# Design review: a minibinder for a bacterial DUF4398 domain-containing protein

The target is a DUF4398 domain-containing protein from bacteria.

Target sequence: MLKNSNTFLLFAAVLVFLAGCNSKPIHELILADTAIKAAQKAKADSLATDLYRKAENNFLRAKQDYREGYYDSCRNFADTARQTAEQAEYQALLKQSKMKGSESSDDYGSY

Starting binder: SSMTRAEIVEVLDEMAAGVVEREGPAGSTRLQELVEEMKANPDDDERFSELLMEILDLRQAEAQ

Computed backbone of the complex, before any changes:
Amino acid sequence: MLKNSNTFLLFAAVLVFLAGCNSKPIHELILADTAIKAAQKAKADSLATDLYRKAENNFLRAKQDYREGYYDSCRNFADTARQTAEQAEYQALLKQSKMKGSESSDDYGSY
Amino acid sequence: SSMTRAEIVEVLDEMAAGVVEREGPAGSTRLQELVEEMKANPDDDERFSELLMEILDLRQAEAQ
């Protein structure tokens, strides 16, 4: 039976401190959600399908980890989802630009 | 990197307004109910987290 309260309290304080460093990554989840919606608006679900699907899978994993209290893992997956969605959006916009790249809008015709 | 609850609710209100623009008022009814419940329970951390997750799940299901 362990009766050394100072040693036990120090060990428990270290464990609580490590848990306290795991703030809820709410901002990261909202940013990931927003980036995925922006990618969808750019039609990345069809124009950059693999990247878009990867972003969705990482976001799903982030939500699962959040529910289980694994906030460091949640933050990492949410940040990966956000970055991947931004890449998907960029690739979709680039593909759209190439499909429109030889056409100026008529608004630019006076140049 | 952390947002206040008021900031989170404001972002969620803007999301609900966007759905109304696309689908009309009936299209955002569930989202609006969840956001109003968040506003009604500002001190309940567990309830806030549950509602946030449901809102994010609802938005992801809309993508289908």

Every structure and outcome described here comes from computation, with no binding measured by experiment.

## Met53Phe

Replacing the binder's Met53, in helix 3, with phenylalanine is predicted to be deleterious. The flexible methionine lies against target Lys63, Tyr66 and Arg67, which offer an aromatic ring and two long hydrocarbon stems. The mutant has no reliable docked position, so the rigid ring may be hard to accommodate in this sequence. The starting design remains the current lead.

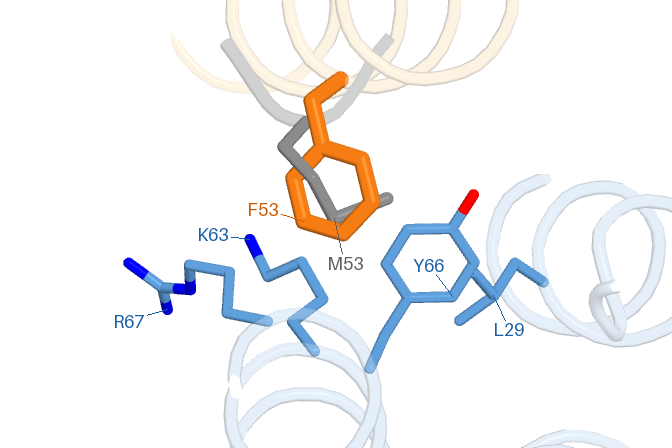
Met53Phe beside target Leu29, Lys63, Tyr66 and Arg67, with the old side chain in gray, the new one in orange and target residues in blue. Throughout, dashed lines are the polar contacts of just the one model drawn; the text goes by what most predictions agree on, which may be fewer bonds.

## Met3Phe

Met3Phe, in the binder's N-terminal loop, is predicted to be neutral. Both side chains rest on target His27, and pairing that histidine with an aromatic ring brings no evident advantage. Met3 stays.

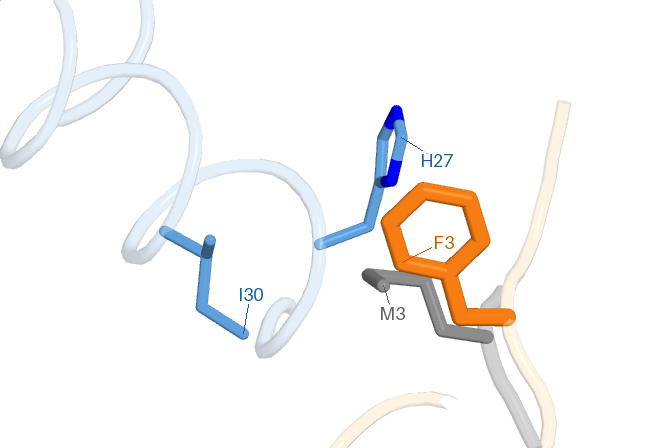
Met3Phe with target His27 and Ile30.

## Asp57Trp

The prediction for Asp57Trp, in helix 3, is deleterious. The binder's aspartate forms salt bridges with target Lys63 and Arg67. Tryptophan removes the charge and adds considerable bulk, either of which could explain why the mutant cannot be placed on the target with confidence. Asp57 is retained.

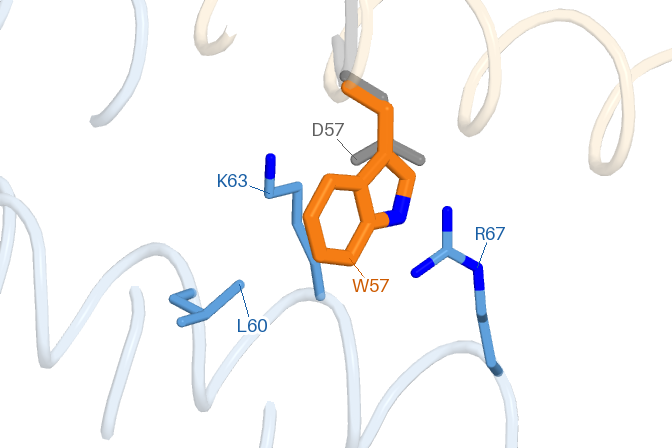
Asp57Trp laid onto the current lead's pose, near target Leu60, Lys63 and Arg67.

## Leu52Tyr

Tyrosine in place of the binder's Leu52 is predicted to be deleterious. From helix 3, the leucine makes a hydrophobic contact with target Ile26, whereas the mutant's docking is uncertain. A longer ring with a polar tip probably fits this aliphatic patch poorly, and the current lead is unchanged.

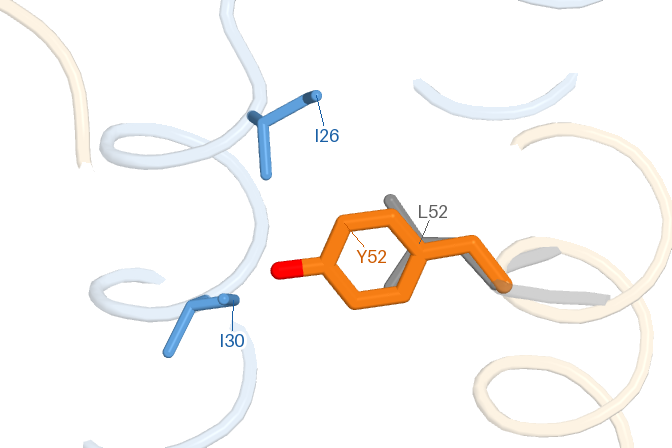
Leu52Tyr superimposed on the current lead's pose, with target Ile26 and Ile30.

## Asp43Glu

Asp43Glu is predicted to be beneficial, and the mutant becomes the current lead. This binder position lies in the loop before helix 3, and the replacement keeps its charge while adding one methylene group. Neither residue touches the target consistently, so the contacts do not explain the gain.

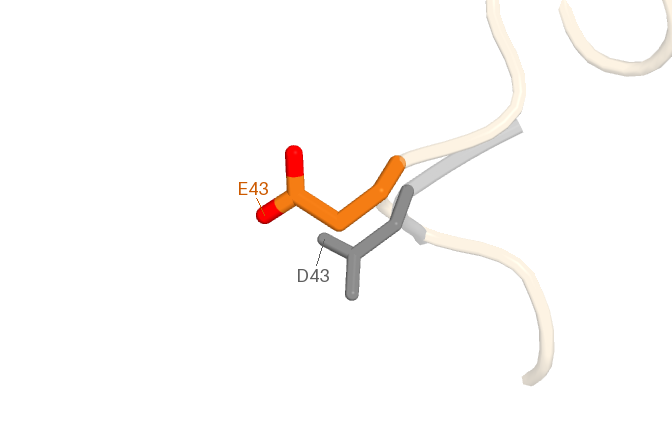
Asp43Glu, with no target residue near enough to be drawn.

## Ile8Met

In helix 1, Ile8Met has a neutral predicted effect. Methionine takes over the isoleucine's contact with target Ile26, preserving a nonpolar pairing. Elsewhere, binder Leu52 picks up target Tyr66 and binder Leu56 picks up target Lys63, without any net benefit. Ile8 is kept.

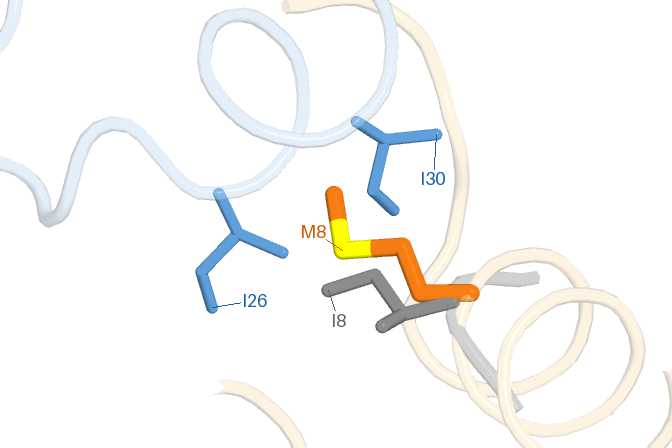
Ile8Met next to target Ile26 and Ile30.

## Met53Phe on the Glu43 background

With Glu43 in the binder, Met53Phe is predicted to be strongly deleterious. Methionine's packing against target Lys63, Tyr66 and Arg67 again gives way to an uncertain complex. The loop replacement has evidently not made the ring acceptable, and the current lead keeps Met53.

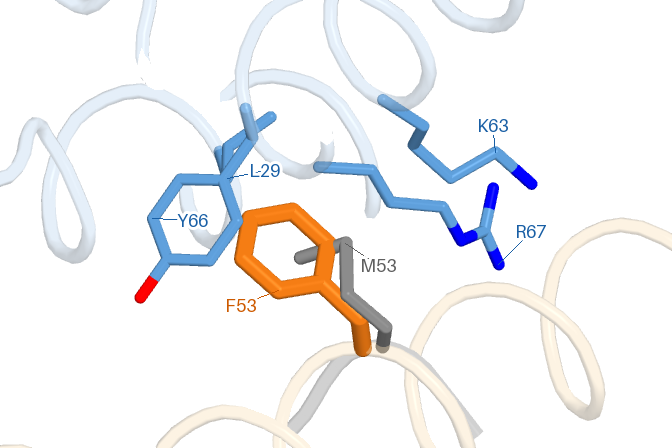
Met53Phe laid onto the current lead's pose, among target Leu29, Lys63, Tyr66 and Arg67.

## Arg59Glu

The charge reversal Arg59Glu, in helix 3, is predicted to be strongly beneficial and gives a new current lead. The binder's arginine lies against target Asp33 and Lys37, with a salt bridge to the former and a backbone hydrogen bond to the latter. Glutamate instead forms a salt bridge with Lys37, despite sitting close to the like charge of Asp33.

The binder also shifts on the target. Its Glu46 gains a salt bridge with target Lys24, its Leu12 meets target Ile30, and its Leu52 meets target Leu29. In exchange, binder Ile8, Ser49 and Met53 lose their packing against target Ile26, Tyr66 and Lys63, respectively. The gain may therefore owe as much to the new seating, with acidic residues pairing up at both ends of helix 3, as to the local salt bridge.

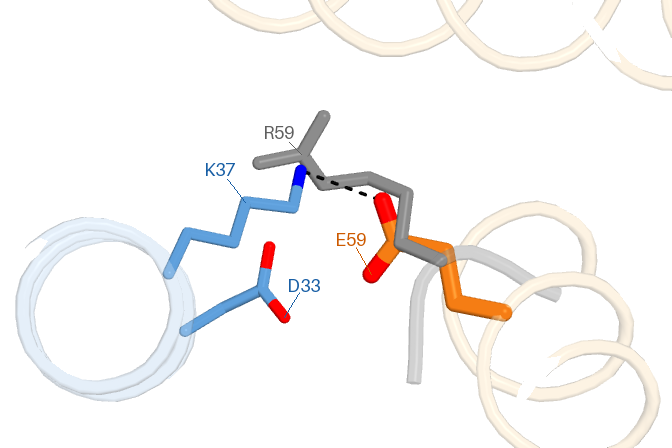
Arg59Glu with target Asp33 and Lys37.

## Leu56Ala and Asp57Gln

Together, Leu56Ala and Asp57Gln in helix 3 are predicted to be strongly deleterious. Binder Leu56 sits against target Asp33, Phe59 and Lys63, while binder Asp57 pairs with target Arg67. Alanine removes most of a hydrophobic side chain, glutamine removes a charge, and no dependable complex emerges. Either loss could be responsible, and neither replacement is kept.

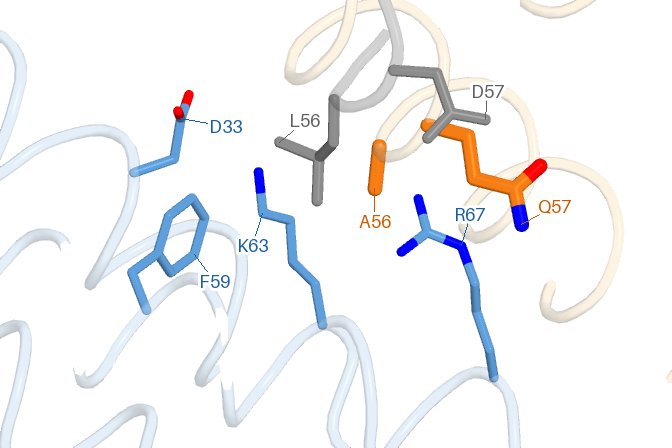
Leu56Ala and Asp57Gln overlaid on the current lead's pose, with target Asp33, Phe59, Lys63 and Arg67.

## Ile8Met on the Glu59 background

This time Ile8Met is predicted to be strongly deleterious. In the shifted pose, the binder's isoleucine only grazes target Ile26. Methionine makes fuller contact with it, and binder Ser49 gains a hydrogen bond to target Lys24 and packing against target Tyr66. These additions do not account for the decline, but the result shows that a replacement neutral in one background can be costly in another. Ile8 stays.

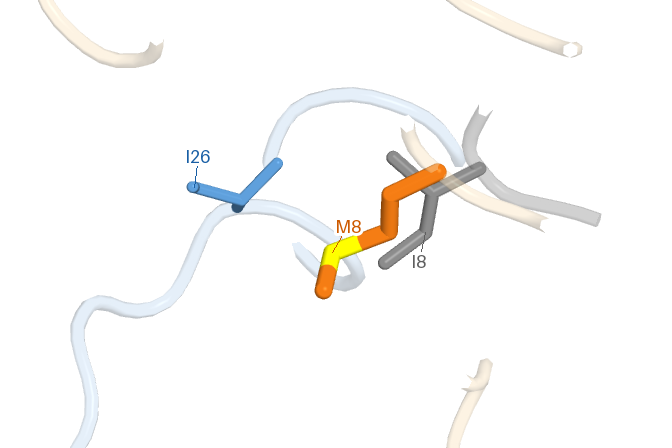
Ile8Met beside target Ile26.

## Met53Arg

A strongly deleterious effect is predicted for Met53Arg. The binder's methionine now rests on target Tyr66 and Arg67, and arginine would bring a positive charge close to target Lys63 and Arg67. Repulsion is a plausible reason why the mutant finds no convincing pose. It is set aside.

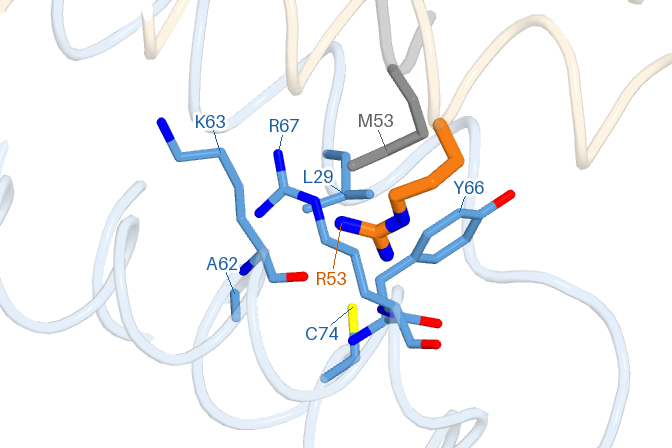
Met53Arg laid onto the current lead's pose, with target residues including Leu29, Lys63, Tyr66 and Arg67.

## Leu56Tyr

Leu56Tyr is predicted to be strongly deleterious. The binder's leucine fits among target Asp33, Phe59 and Lys63, but with tyrosine the docking becomes unreliable. Although a ring could in principle pair with Phe59, the site seems to suit a more compact aliphatic group. Leu56 remains.

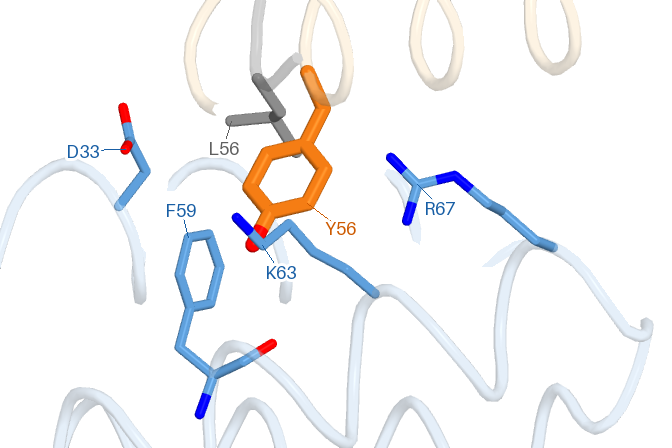
Leu56Tyr superimposed on the current lead's pose, near target Asp33, Phe59 and Lys63.

## Asp44Ser and Met53Phe

The combination of Asp44Ser and Met53Phe is predicted to be beneficial, and both pass into the current lead. Binder position 44, in the loop before helix 3, has no lasting target contact before or after. Phe53 keeps methionine's contacts with target Tyr66 and Arg67 and extends to Leu29 and Lys63. Binder Asp45, Ser49 and Leu52 gain packing against target Ile26, Tyr66 and Ile30, respectively. Meanwhile, binder Val11 and Met15 lose their packing against Ile30, and Ser49 loses its hydrogen bond to Tyr66.

The ring's broad coverage is an appealing explanation, yet Met53Phe alone is predicted to be deleterious in both earlier backgrounds. The pose that comes with Glu59 may make room for it, Ser44 may help it settle, or Ser44 may supply the gain itself. No mutant separates these possibilities.

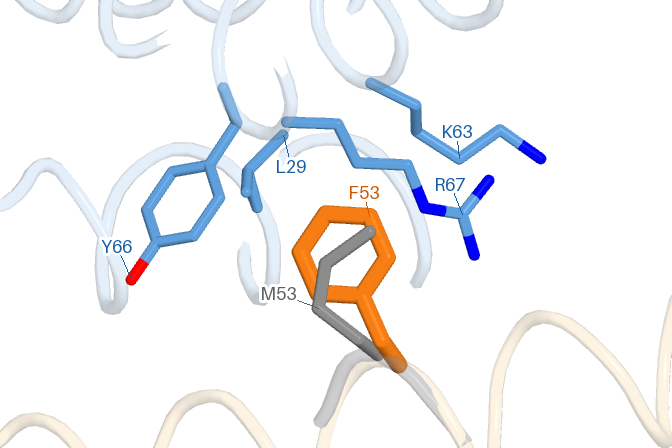
Met53Phe with target Leu29, Lys63, Tyr66 and Arg67.

## Met3Leu and Phe48Tyr

Pairing Met3Leu in the N-terminal loop with Phe48Tyr in helix 3 is predicted to be strongly deleterious. Binder Leu3 still lies against target His27 and adds a backbone hydrogen bond to it. Binder Tyr48 keeps the contact with target Ile26, which binder Leu52 now also reaches. The contacts offer no clear cause. A hydroxyl in nonpolar surroundings could be costly, but the effect cannot be assigned to either replacement, and both are dropped.

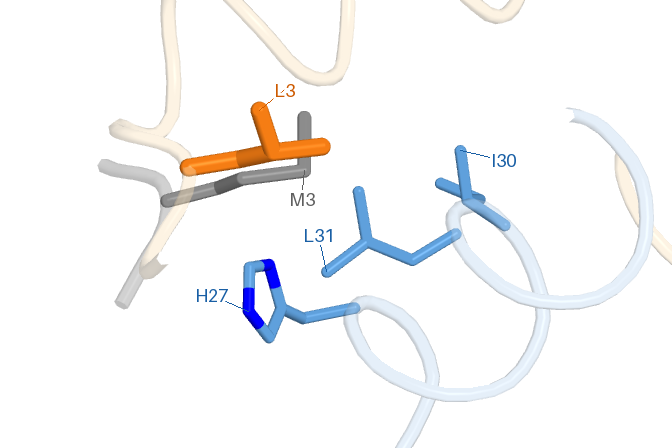
Met3Leu near target His27, Ile30 and Leu31.

## Met15Asp

For Met15Asp, in helix 1, the predicted effect is strongly deleterious. The binder's methionine only brushes target Ile30, Asp33 and Lys37, yet the mutant has no well-defined place on the target. A carboxylate near Ile30 and Asp33 may be unfavorable, and aspartate's low helix propensity could also weaken the binder's fold. Met15 is retained.

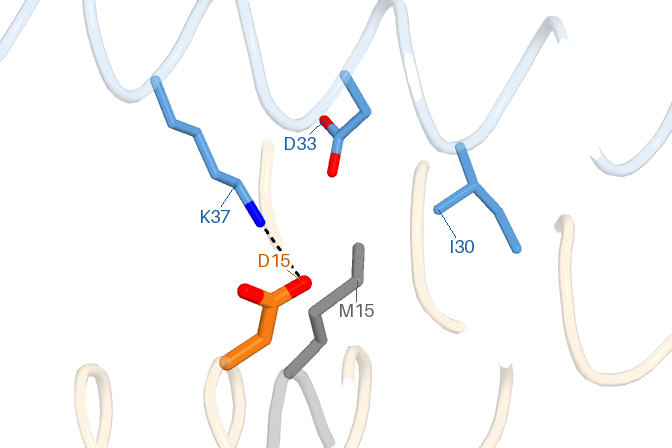
Met15Asp with target Ile30, Asp33 and Lys37.

## Phe53Asn

Asparagine in place of the binder's Phe53 is predicted to be strongly deleterious. The ring spans target Leu29, Lys63, Tyr66 and Arg67, and without it the modelled complex is uncertain. A short polar amide presumably cannot cover that much hydrocarbon surface. The current lead keeps Phe53.

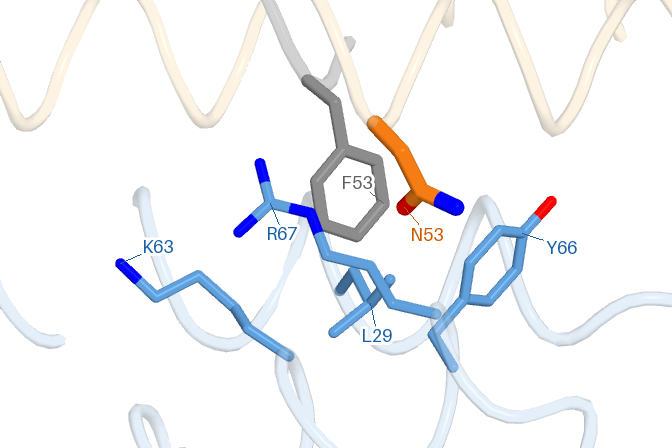
Phe53Asn overlaid on the current lead's pose, among target Leu29, Lys63, Tyr66 and Arg67.

## Asp57Val

Asp57Val is predicted to be strongly deleterious. It removes the binder's salt bridge to target Arg67 and leaves no trustworthy pose. Valine is also a mediocre helix former, but the lost charge is what this mutant shares with those carrying tryptophan or glutamine here, making it the simplest explanation. Asp57 stays.

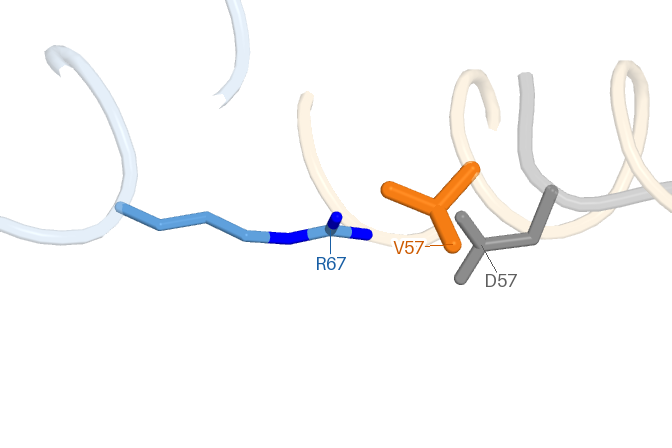
Asp57Val laid onto the current lead's pose, beside target Arg67.

## Asp13Leu

The prediction for Asp13Leu, in helix 1, is neutral. Neither binder side chain engages the target steadily, which probably explains why so large a change in chemistry matters so little. The replacement is not carried forward.

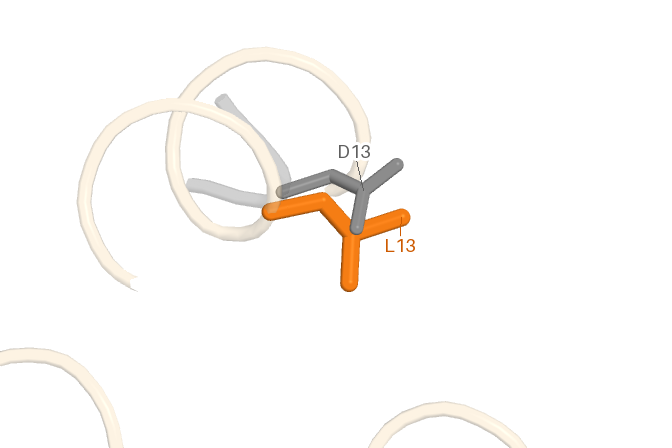
Asp13Leu, with no target residue close enough to show.

## Leu56Gln

Leu56Gln is predicted to be strongly deleterious and is not adopted. The binder's leucine contacts target Asp33, Phe59 and Lys63, whereas the glutamine mutant cannot be docked reliably. Since the two side chains are similar in size, the result suggests that this position needs leucine's nonpolar, branched character as well as its volume.

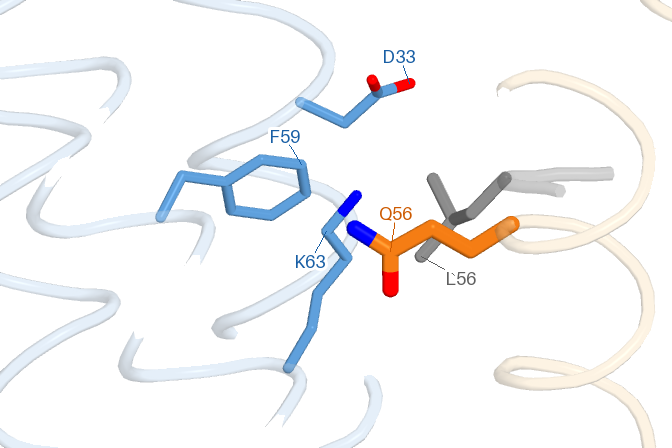
Leu56Gln superimposed on the current lead's pose, with target Asp33, Phe59 and Lys63.

## The final design

The best design overall carries Asp43Glu, Asp44Ser, Met53Phe and Arg59Glu. Together they are predicted to be strongly beneficial relative to the start, and the interface is modelled with confidence.

Final binder: SSMTRAEIVEVLDEMAAGVVEREGPAGSTRLQELVEEMKANPESDERFSELLFEILDLEQAEAQ

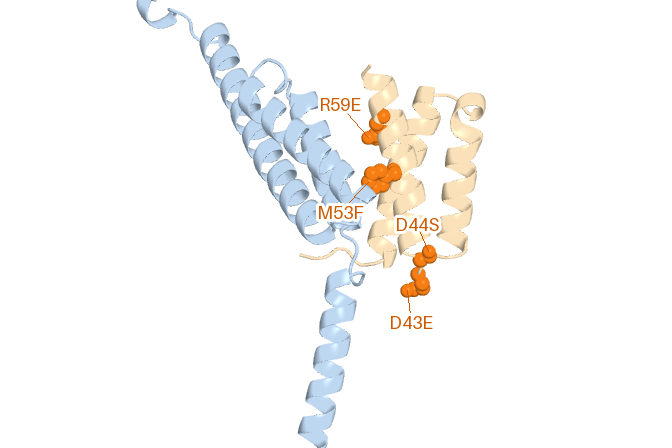
The final complex, with the target in pale blue, the binder in pale orange and the side chains from Asp43Glu, Asp44Ser, Met53Phe and Arg59Glu as orange spheres.

## What the predictions favor against this target

The predictions favor an interface carried by binder helix 3, with a hydrophobic center. Binder Phe48 covers target Ile26, Leu52 covers target Leu29 and Ile30, and Leu56 sits among target Asp33, Phe59 and Lys63. Position 53 calls for a large nonpolar side chain against target Tyr66 and Arg67. Methionine serves, and phenylalanine is favored only in the mutant that also has Glu59 and Ser44. Outside this helix, binder Met3 and Leu12 add nonpolar contacts with target His27 and Ile30.

Around that center, the models favor acidic binder residues facing the target's basic ones: Glu46 with Lys24, Asp57 with Arg67, and Glu59 with Lys37. Binder Glu43 is worth keeping too, although no contact explains its predicted benefit.

On the binder, the predictions argue against tyrosine at 52 or 56, glutamine at 56, a positive or small polar residue at 53, loss of the charge at 57, and aspartate at 15. They also disfavor Met8 once Glu59 is present, the Leu3 and Tyr48 pair, and the Ala56 and Gln57 pair. Added contacts alone do not ensure a predicted gain, and a replacement deserves a fresh look whenever the pose shifts.